# An antibody Fv against acyl-CoA-binding domain-containing protein 6

The site on acyl-CoA-binding domain-containing protein 6 poses a mixed chemical problem. Its helices and a neighbouring loop set leucines and tyrosines among lysines, glutamates and small polar groups, so an antibody must cover greasy surface without stranding charges or hydrogen-bonding partners.

Target sequence: MGLKEEFEEHAEKVNTLTELPSNEDLLILYGLYKQAKFGPVDTSRPGMFSMKERAKWDAWKAVEGKSSEEAMNDYITKVKQLLEVAASKAST

Starting Fv: VH: EVQLLESGGGLVQPGGSLRLTCATSGFTLSRSSMSWVRQAPGKGLEWVSSYDRFYEEYYYADSVKGRFTISRDNSKSTLSLHMNSLRAEDSALYFCAKDSNKRGKGPSFDSWGQGTLVTVSS VL: DIQMTQSPSTLSASVGDRVTITCRASQSLSNFFAWYQQKPGKAPKLLIYTISNLQSGVPSRFSGSGSGTEFTLTISSLQPDDFATYYCQHYRYGASTFGQGTKVEIK

Computed backbone of the complex, before any changes:
Amino acid sequence: MGLKEEFEEHAEKVNTLTELPSNEDLLILYGLYKQAKFGPVDTSRPGMFSMKERAKWDAWKAVEGKSSEEAMNDYITKVKQLLEVAASKAST
Amino acid sequence: EVQLLESGGGLVQPGGSLRLTCATSGFTLSRSSMSWVRQAPGKGLEWVSSYDRFYEEYYYADSVKGRFTISRDNSKSTLSLHMNSLRAEDSALYFCAKDSNKRGKGPSFDSWGQGTLVTVSS
Amino acid sequence: DIQMTQSPSTLSASVGDRVTITCRASQSLSNFFAWYQQKPGKAPKLLIYTISNLQSGVPSRFSGSGSGTEFTLTISSLQPDDFATYYCQHYRYGASTFGQGTKVEIK
């Protein structure tokens, strides 16, 4: 399985979580996903009245220096960590 | 019981606008991924637009980008599709569909409305 | 841009026949792949999710398989209730792609 295929698989696997990750983890995943798929953010930072959209933009901006391959690998790693935590919670 | 009921279809001239509404019940709209899927007469299914609960983002098929806007009113449990600059090829039965969001099922449309018909004709 | 092509477009078969419908993708896909049944005048009904998992209430004569670029829906013994059009679908984060459909006609 190639890197891109593994990345896409994990992008779909995150949808199997019954509980949403923390907002912090969601933003990390969001930024990495956008960087991997679309490269560096190319829009202006949203205005103050769009707080949620600003947080998403900031998360993407924070990873703009990563290559597509680095972003894919980091995304996969983060999803695996979240899946492992979810599995651990189910056992308790 | 999950129920989805589309309304707002009708006959419209090319270049016109319509607003479709999907009334929802039996689940929490704000925590659910939702889609609009259309089917032209005698043709197959075509995905149009989605709301993704995970990233809280809206997505559009290339054929409708810039012309259609999906929105939600969680207090009224309604999903809407605003359609502008309508074209003949937009004529279709428009379905509202709910993603499963259930553990172990993955993304799939497990609930559908009956559809509302949009006819774009000169 | 992902294209999903179903074959055959139309299939005529007798009750009791084994029916196979194939969906081919223009590029390799993840495992979030589903099959739907649609009868005339009705909304689609989910049959199979995640390539091979049977939706609740769907008869066991339906099965799914595949990976990569080729996916298959099989009806092991066609019943009169199976006259319908079948669609494959790949769900990719926030977006979906449907095949063009396969109409199954019962002789």

All structures and binding effects here are computed and would need experiments to confirm them. Antibody residues are labelled heavy or light and numbered sequentially along each chain; unlabelled residues belong to the target. Each mutant is built on, and compared with, the best design so far.

## Heavy CDR-H2 and the light-chain edge

We begin with heavy Arg53→Ile, replacing an arginine that only grazes Leu17 and Leu20. The mutant is predicted to bind worse and cannot be placed reliably on the target. Such faint starting contacts do not explain the loss.

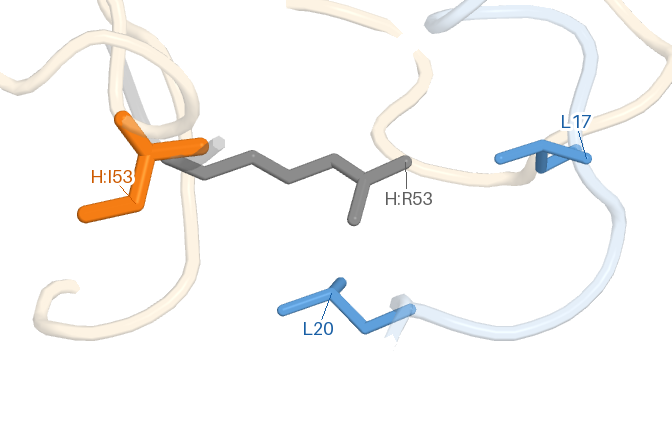
Heavy Arg53→Ile beside Leu17 and Leu20, with the old side chain gray, the new one orange and target residues blue. Only one of the repeated predictions is pictured each time, with dashes for its possible hydrogen bonds; some don't hold up in repeat predictions, and the text doesn't count them.

In light Ser28→Ile/Arg92→Tyr, the serine brushes Glu5, while the arginine lies against Glu8 and forms a salt bridge with it. Predicted binding is about the same, so neither mutation is kept. Light Ile28 finds no lasting contact, but light Tyr92 hydrogen-bonds to Glu8 and rests on Glu8 and Glu12, perhaps offsetting the lost ion pair.

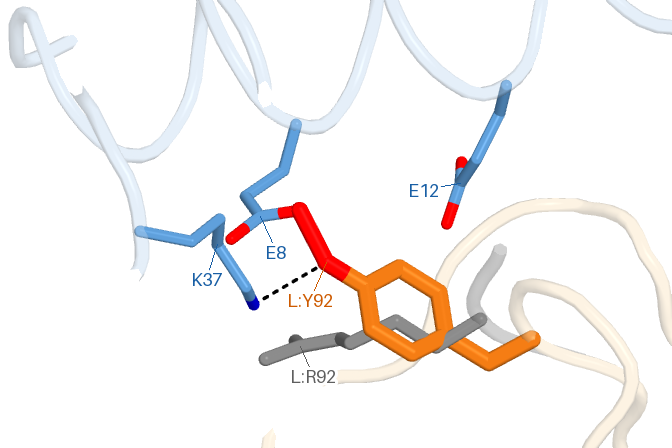
Light Arg92→Tyr with Glu8, Glu12 and Lys37.

Heavy Phe54→Ile removes a ring that sits against Val14, Leu20, Pro21, Leu26 and Leu29. This mutant is predicted to bind better and becomes the best design so far. The isoleucine itself packs only against Val14, and heavy Tyr55 leaves Leu29. However, heavy Arg31 and heavy Arg53 now settle against Leu20, and heavy Glu57 escapes the like charge of Glu53. The smaller hydrophobe probably lets the surrounding loops seat more comfortably.

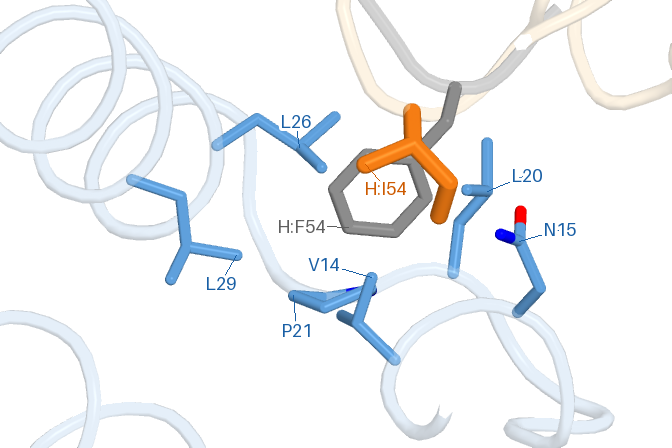
Heavy Phe54→Ile among Val14, Leu20, Pro21, Leu26 and Leu29.

Next comes heavy Tyr55→Val/Lys102→His. The tyrosine packs against Tyr30 and Tyr33 and hydrogen-bonds to Tyr75 and, through its backbone, to Lys56; the lysine hardly reaches Thr18. The pair is predicted to bind worse, with no dependable bound structure. Valine may be too short to reach the target's rings, though the histidine could share the blame.

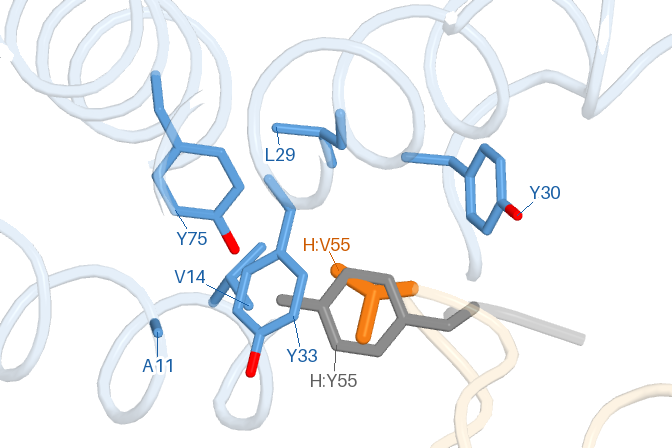
Heavy Tyr55→Val near Tyr30, Tyr33 and Tyr75.

Heavy Arg53→Thr changes a residue that now hydrogen-bonds to the Leu17 backbone and leans on Leu20. Binding is predicted to be far worse, and no convincing complex emerges. Like isoleucine, threonine is short and branched, and presumably cannot match arginine's reach to the target backbone.

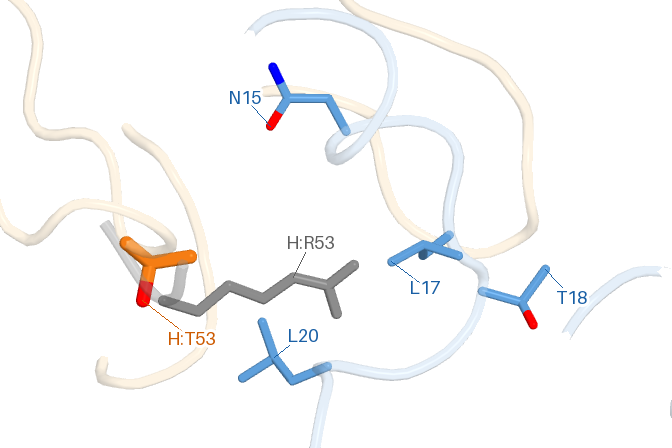
Heavy Arg53→Thr with Asn15, Leu17, Thr18 and Leu20.

Heavy Arg53→Tyr/Tyr55→Met alters both that arginine and the tyrosine lying against Tyr30 and Tyr33. It too is predicted to bind far worse, leaving the binding geometry uncertain. The mutations cannot be separated, but the result fits a need for arginine's flexible chain and hydrogen-bond donors at heavy 53.

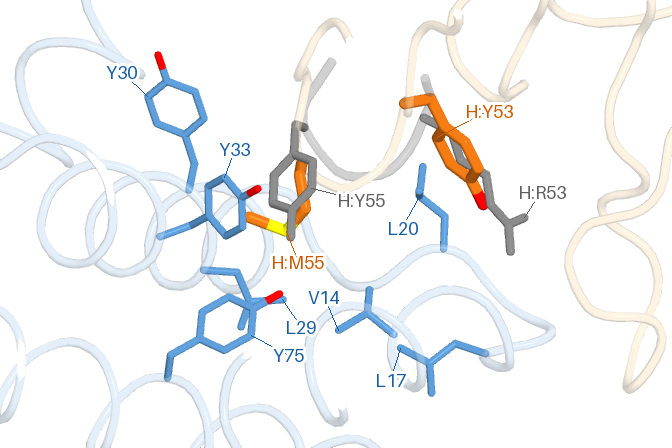
Heavy Arg53→Tyr/Tyr55→Met with Leu17, Leu20, Tyr30, Tyr33 and Tyr75.

Heavy Asp52→Glu/Glu57→Asp lengthens one acid and shortens another. The aspartate just touches Asn15, whereas the glutamate packs against and hydrogen-bonds to Tyr30 and forms a salt bridge with Lys56. The mutant is predicted to bind far worse and has no trustworthy pose. Charge is conserved, so the placement of one or both carboxylates is the likely problem.

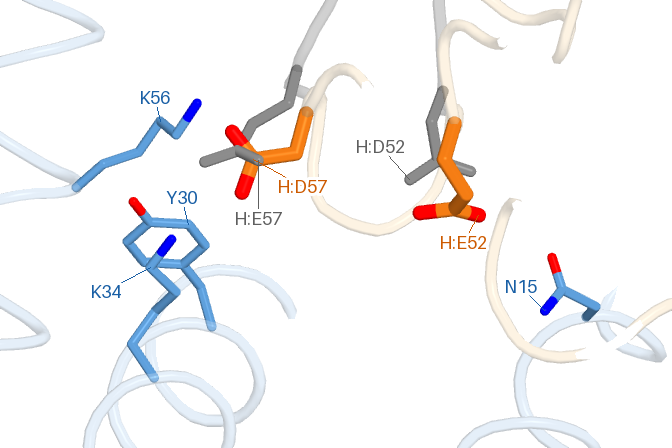
Heavy Asp52→Glu/Glu57→Asp with Asn15, Tyr30, Lys34 and Lys56.

Heavy Tyr55→Leu/light Phe32→Arg replaces the ring that meets Tyr30, Tyr33 and Tyr75, along with one resting on Glu12 and Thr16. Predicted binding hardly moves, and the pair is set aside. Heavy Leu55 keeps the packing against Tyr30 and Tyr33 without the hydrogen bonds, and heavy Glu57 loses its salt bridge to Lys56. Light Arg32 lies against Glu12 and hydrogen-bonds to its backbone. Leucine may be an adequate filler, or the arginine may be compensating for it.

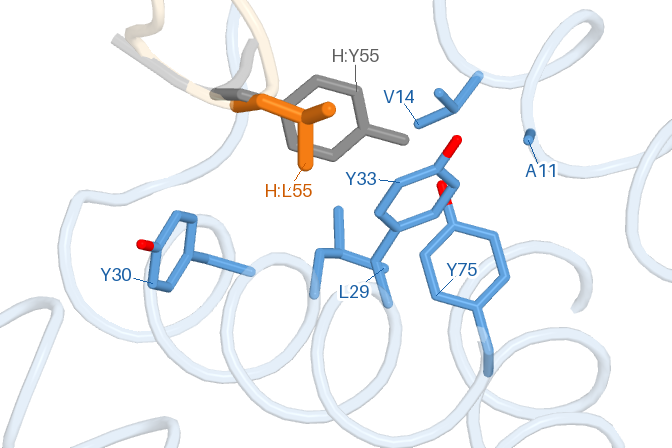
Heavy Tyr55→Leu near Tyr30, Tyr33 and Tyr75.

## CDR-H3 and the surface from Glu12 to Leu20

Heavy Arg103→Leu concerns a residue that contacts Thr18 and Ala90, with a hydrogen bond from its backbone to Thr18. The mutant is predicted to bind about as well and is not adopted. Leucine retains only the Thr18 packing, which suggests that the charge and the other contacts add little.

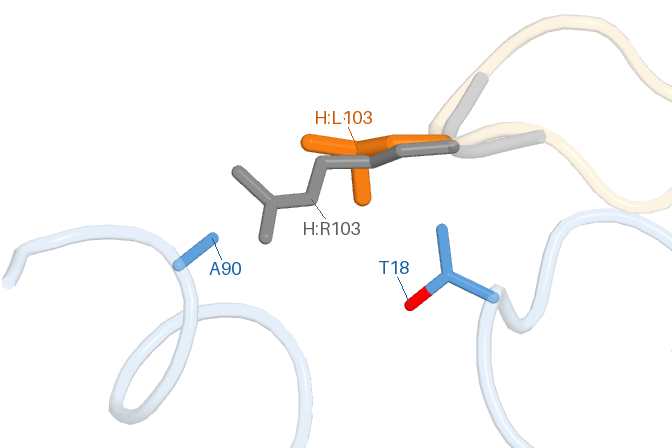
Heavy Arg103→Leu with Thr18 and Ala90.

In heavy Arg31→Tyr/light Phe32→Leu, the arginine starts against Leu20 and the phenylalanine against Glu12 and Thr16. Again predicted binding is essentially unchanged, and the best design so far stands. Heavy Tyr31 still covers Leu20, and light Leu32 keeps Glu12 while giving up Thr16. Both positions seem to accept varied side chains that supply some packing.

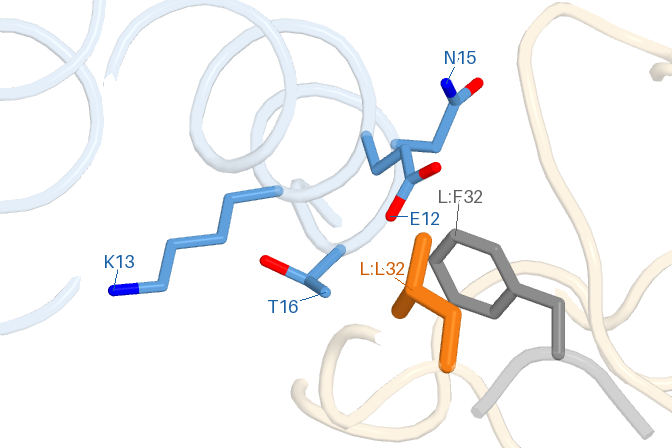
Light Phe32→Leu with Glu12, Lys13, Asn15 and Thr16.

Heavy Asn101→Pro replaces an asparagine that scarcely meets Thr18. This mutant is predicted to bind far better and is carried forward. The proline packs against Thr18, and heavy Gly104 gains a backbone-to-backbone hydrogen bond with Thr16. Proline restricts backbone rotation, so it plausibly holds CDR-H3 in a shape that matches the target.

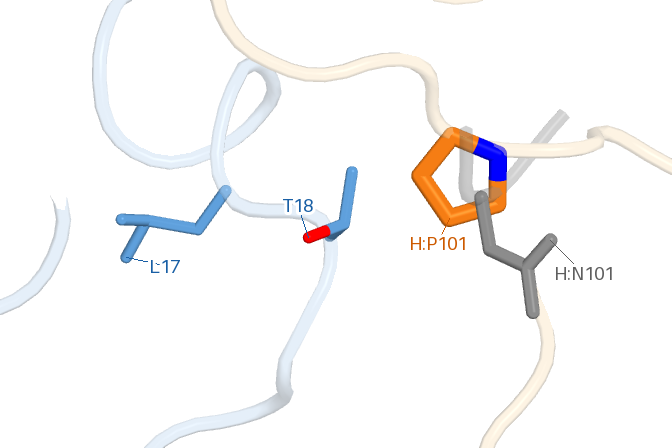
Heavy Asn101→Pro beside Leu17 and Thr18.

Heavy Pro101→Leu/Lys102→Glu exchanges that proline on Thr18 and a lysine skimming Thr16 and Thr18. The pair is predicted to bind far worse. Heavy Leu101 only grazes Asn15, Leu17 and Thr18, and heavy Glu102 stays peripheral. Heavy Gly104 and heavy Arg53 lose their hydrogen bonds to the backbones of Thr16 and Thr18, respectively, although heavy Glu57 gains a salt bridge to Lys34. This fits a shaping role for proline, but the charge reversal may also contribute.

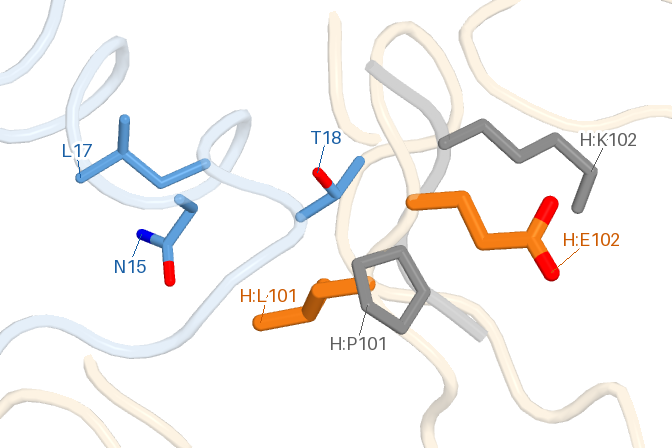
Heavy Pro101→Leu/Lys102→Glu with Asn15, Leu17 and Thr18.

## The polar contacts around Tyr30, Tyr33 and Asn15

Heavy Glu57→Asp, now on its own, shortens the acid that engages Tyr30 and Lys56. It is predicted to bind worse. The aspartate loses Tyr30 and barely reaches Lys56, and a new hydrogen bond from light Ser30 to Glu12 does not make up the difference. Glutamate's extra methylene appears necessary to reach both partners.

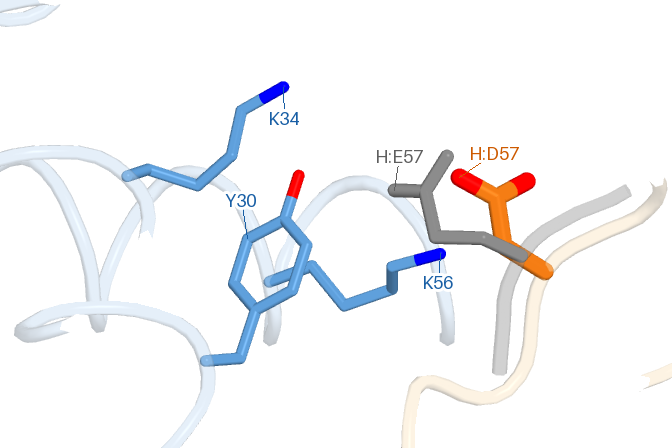
Heavy Glu57→Asp with Tyr30, Lys34 and Lys56.

In heavy Ser33→Asn/light Tyr93→His, the serine has no stable target contact, while the tyrosine hydrogen-bonds to Glu8 and rests on Glu12. The mutant is predicted to bind better, and both mutations are kept. Heavy Asn33, Asp52 and Arg53 now all hydrogen-bond to Asn15. Heavy Arg53 also trades the Thr18 backbone for that of Asn15, and light Phe32 slips off Asn15. Light His93 packs against and hydrogen-bonds to Tyr33, while its backbone bonds to Glu12. Either polar network, or both, could account for the gain.

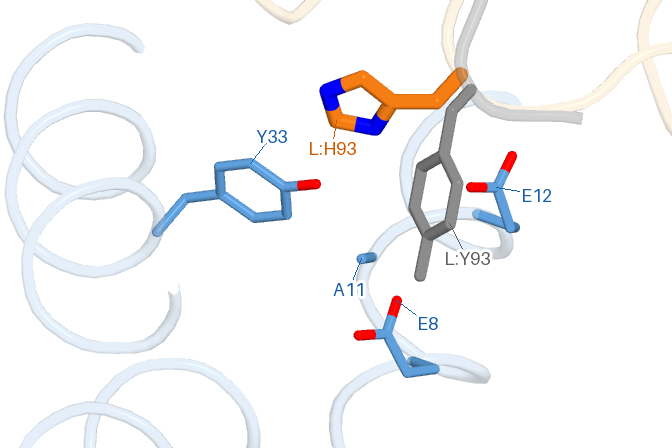
Light Tyr93→His with Glu8, Ala11, Glu12 and Tyr33.

Heavy Asp99→Ser changes a CDR-H3 residue with no persistent target contact. Predicted binding stays level, and the aspartate is retained. Serine makes no steady contact either, so this position probably contributes little directly.

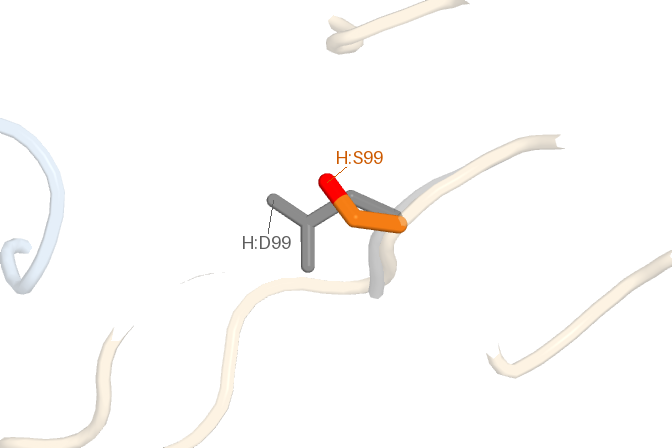
Heavy Asp99→Ser, with no target residue close enough to be drawn.

## The resulting interface

The best design overall carries heavy Ser33→Asn/Phe54→Ile/Asn101→Pro and light Tyr93→His. It is predicted to bind far better than the starting Fv, and its interface is modelled with confidence.

Final Fv: VH: EVQLLESGGGLVQPGGSLRLTCATSGFTLSRSNMSWVRQAPGKGLEWVSSYDRIYEEYYYADSVKGRFTISRDNSKSTLSLHMNSLRAEDSALYFCAKDSPKRGKGPSFDSWGQGTLVTVSS VL: DIQMTQSPSTLSASVGDRVTITCRASQSLSNFFAWYQQKPGKAPKLLIYTISNLQSGVPSRFSGSGSGTEFTLTISSLQPDDFATYYCQHYRHGASTFGQGTKVEIK

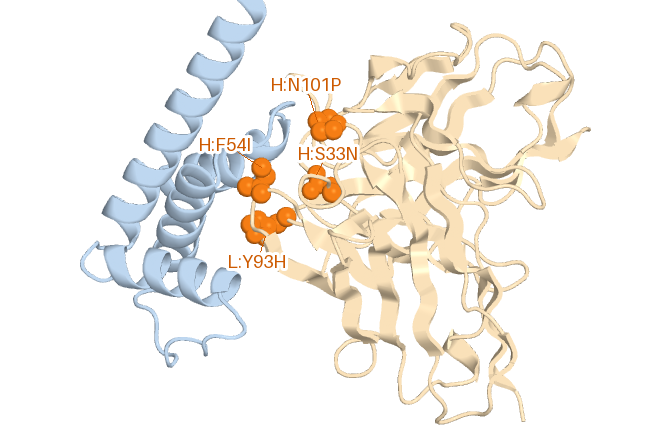
The final complex, with the target pale blue, the binder pale orange and side chains that differ from the start as orange spheres.

The predictions favor an interface centred on CDR-H2. It wants arginine at heavy 53 to reach Asn15, the Leu17 backbone and Leu20; a compact hydrophobe at heavy 54 against Val14 and Leu26; and glutamate at heavy 57 spanning Tyr30 and Lys56. Heavy Glu56 pairs with Lys52, though it is never varied. Tyrosine at heavy 55 meets Tyr33 and Tyr75, with leucine tolerated in one paired mutant.

Around this core, the predictions favor proline at heavy 101 against Thr18 and, as a pair, asparagine at heavy 33 and histidine at light 93 to hydrogen-bond with Asn15 and Tyr33. Heavy 31, 99 and 103 and light 28, 32 and 92 look more permissive. The changes to avoid are replacing heavy Arg53, shortening heavy Glu57, restoring the bulky ring at heavy 54 and giving up heavy Pro101.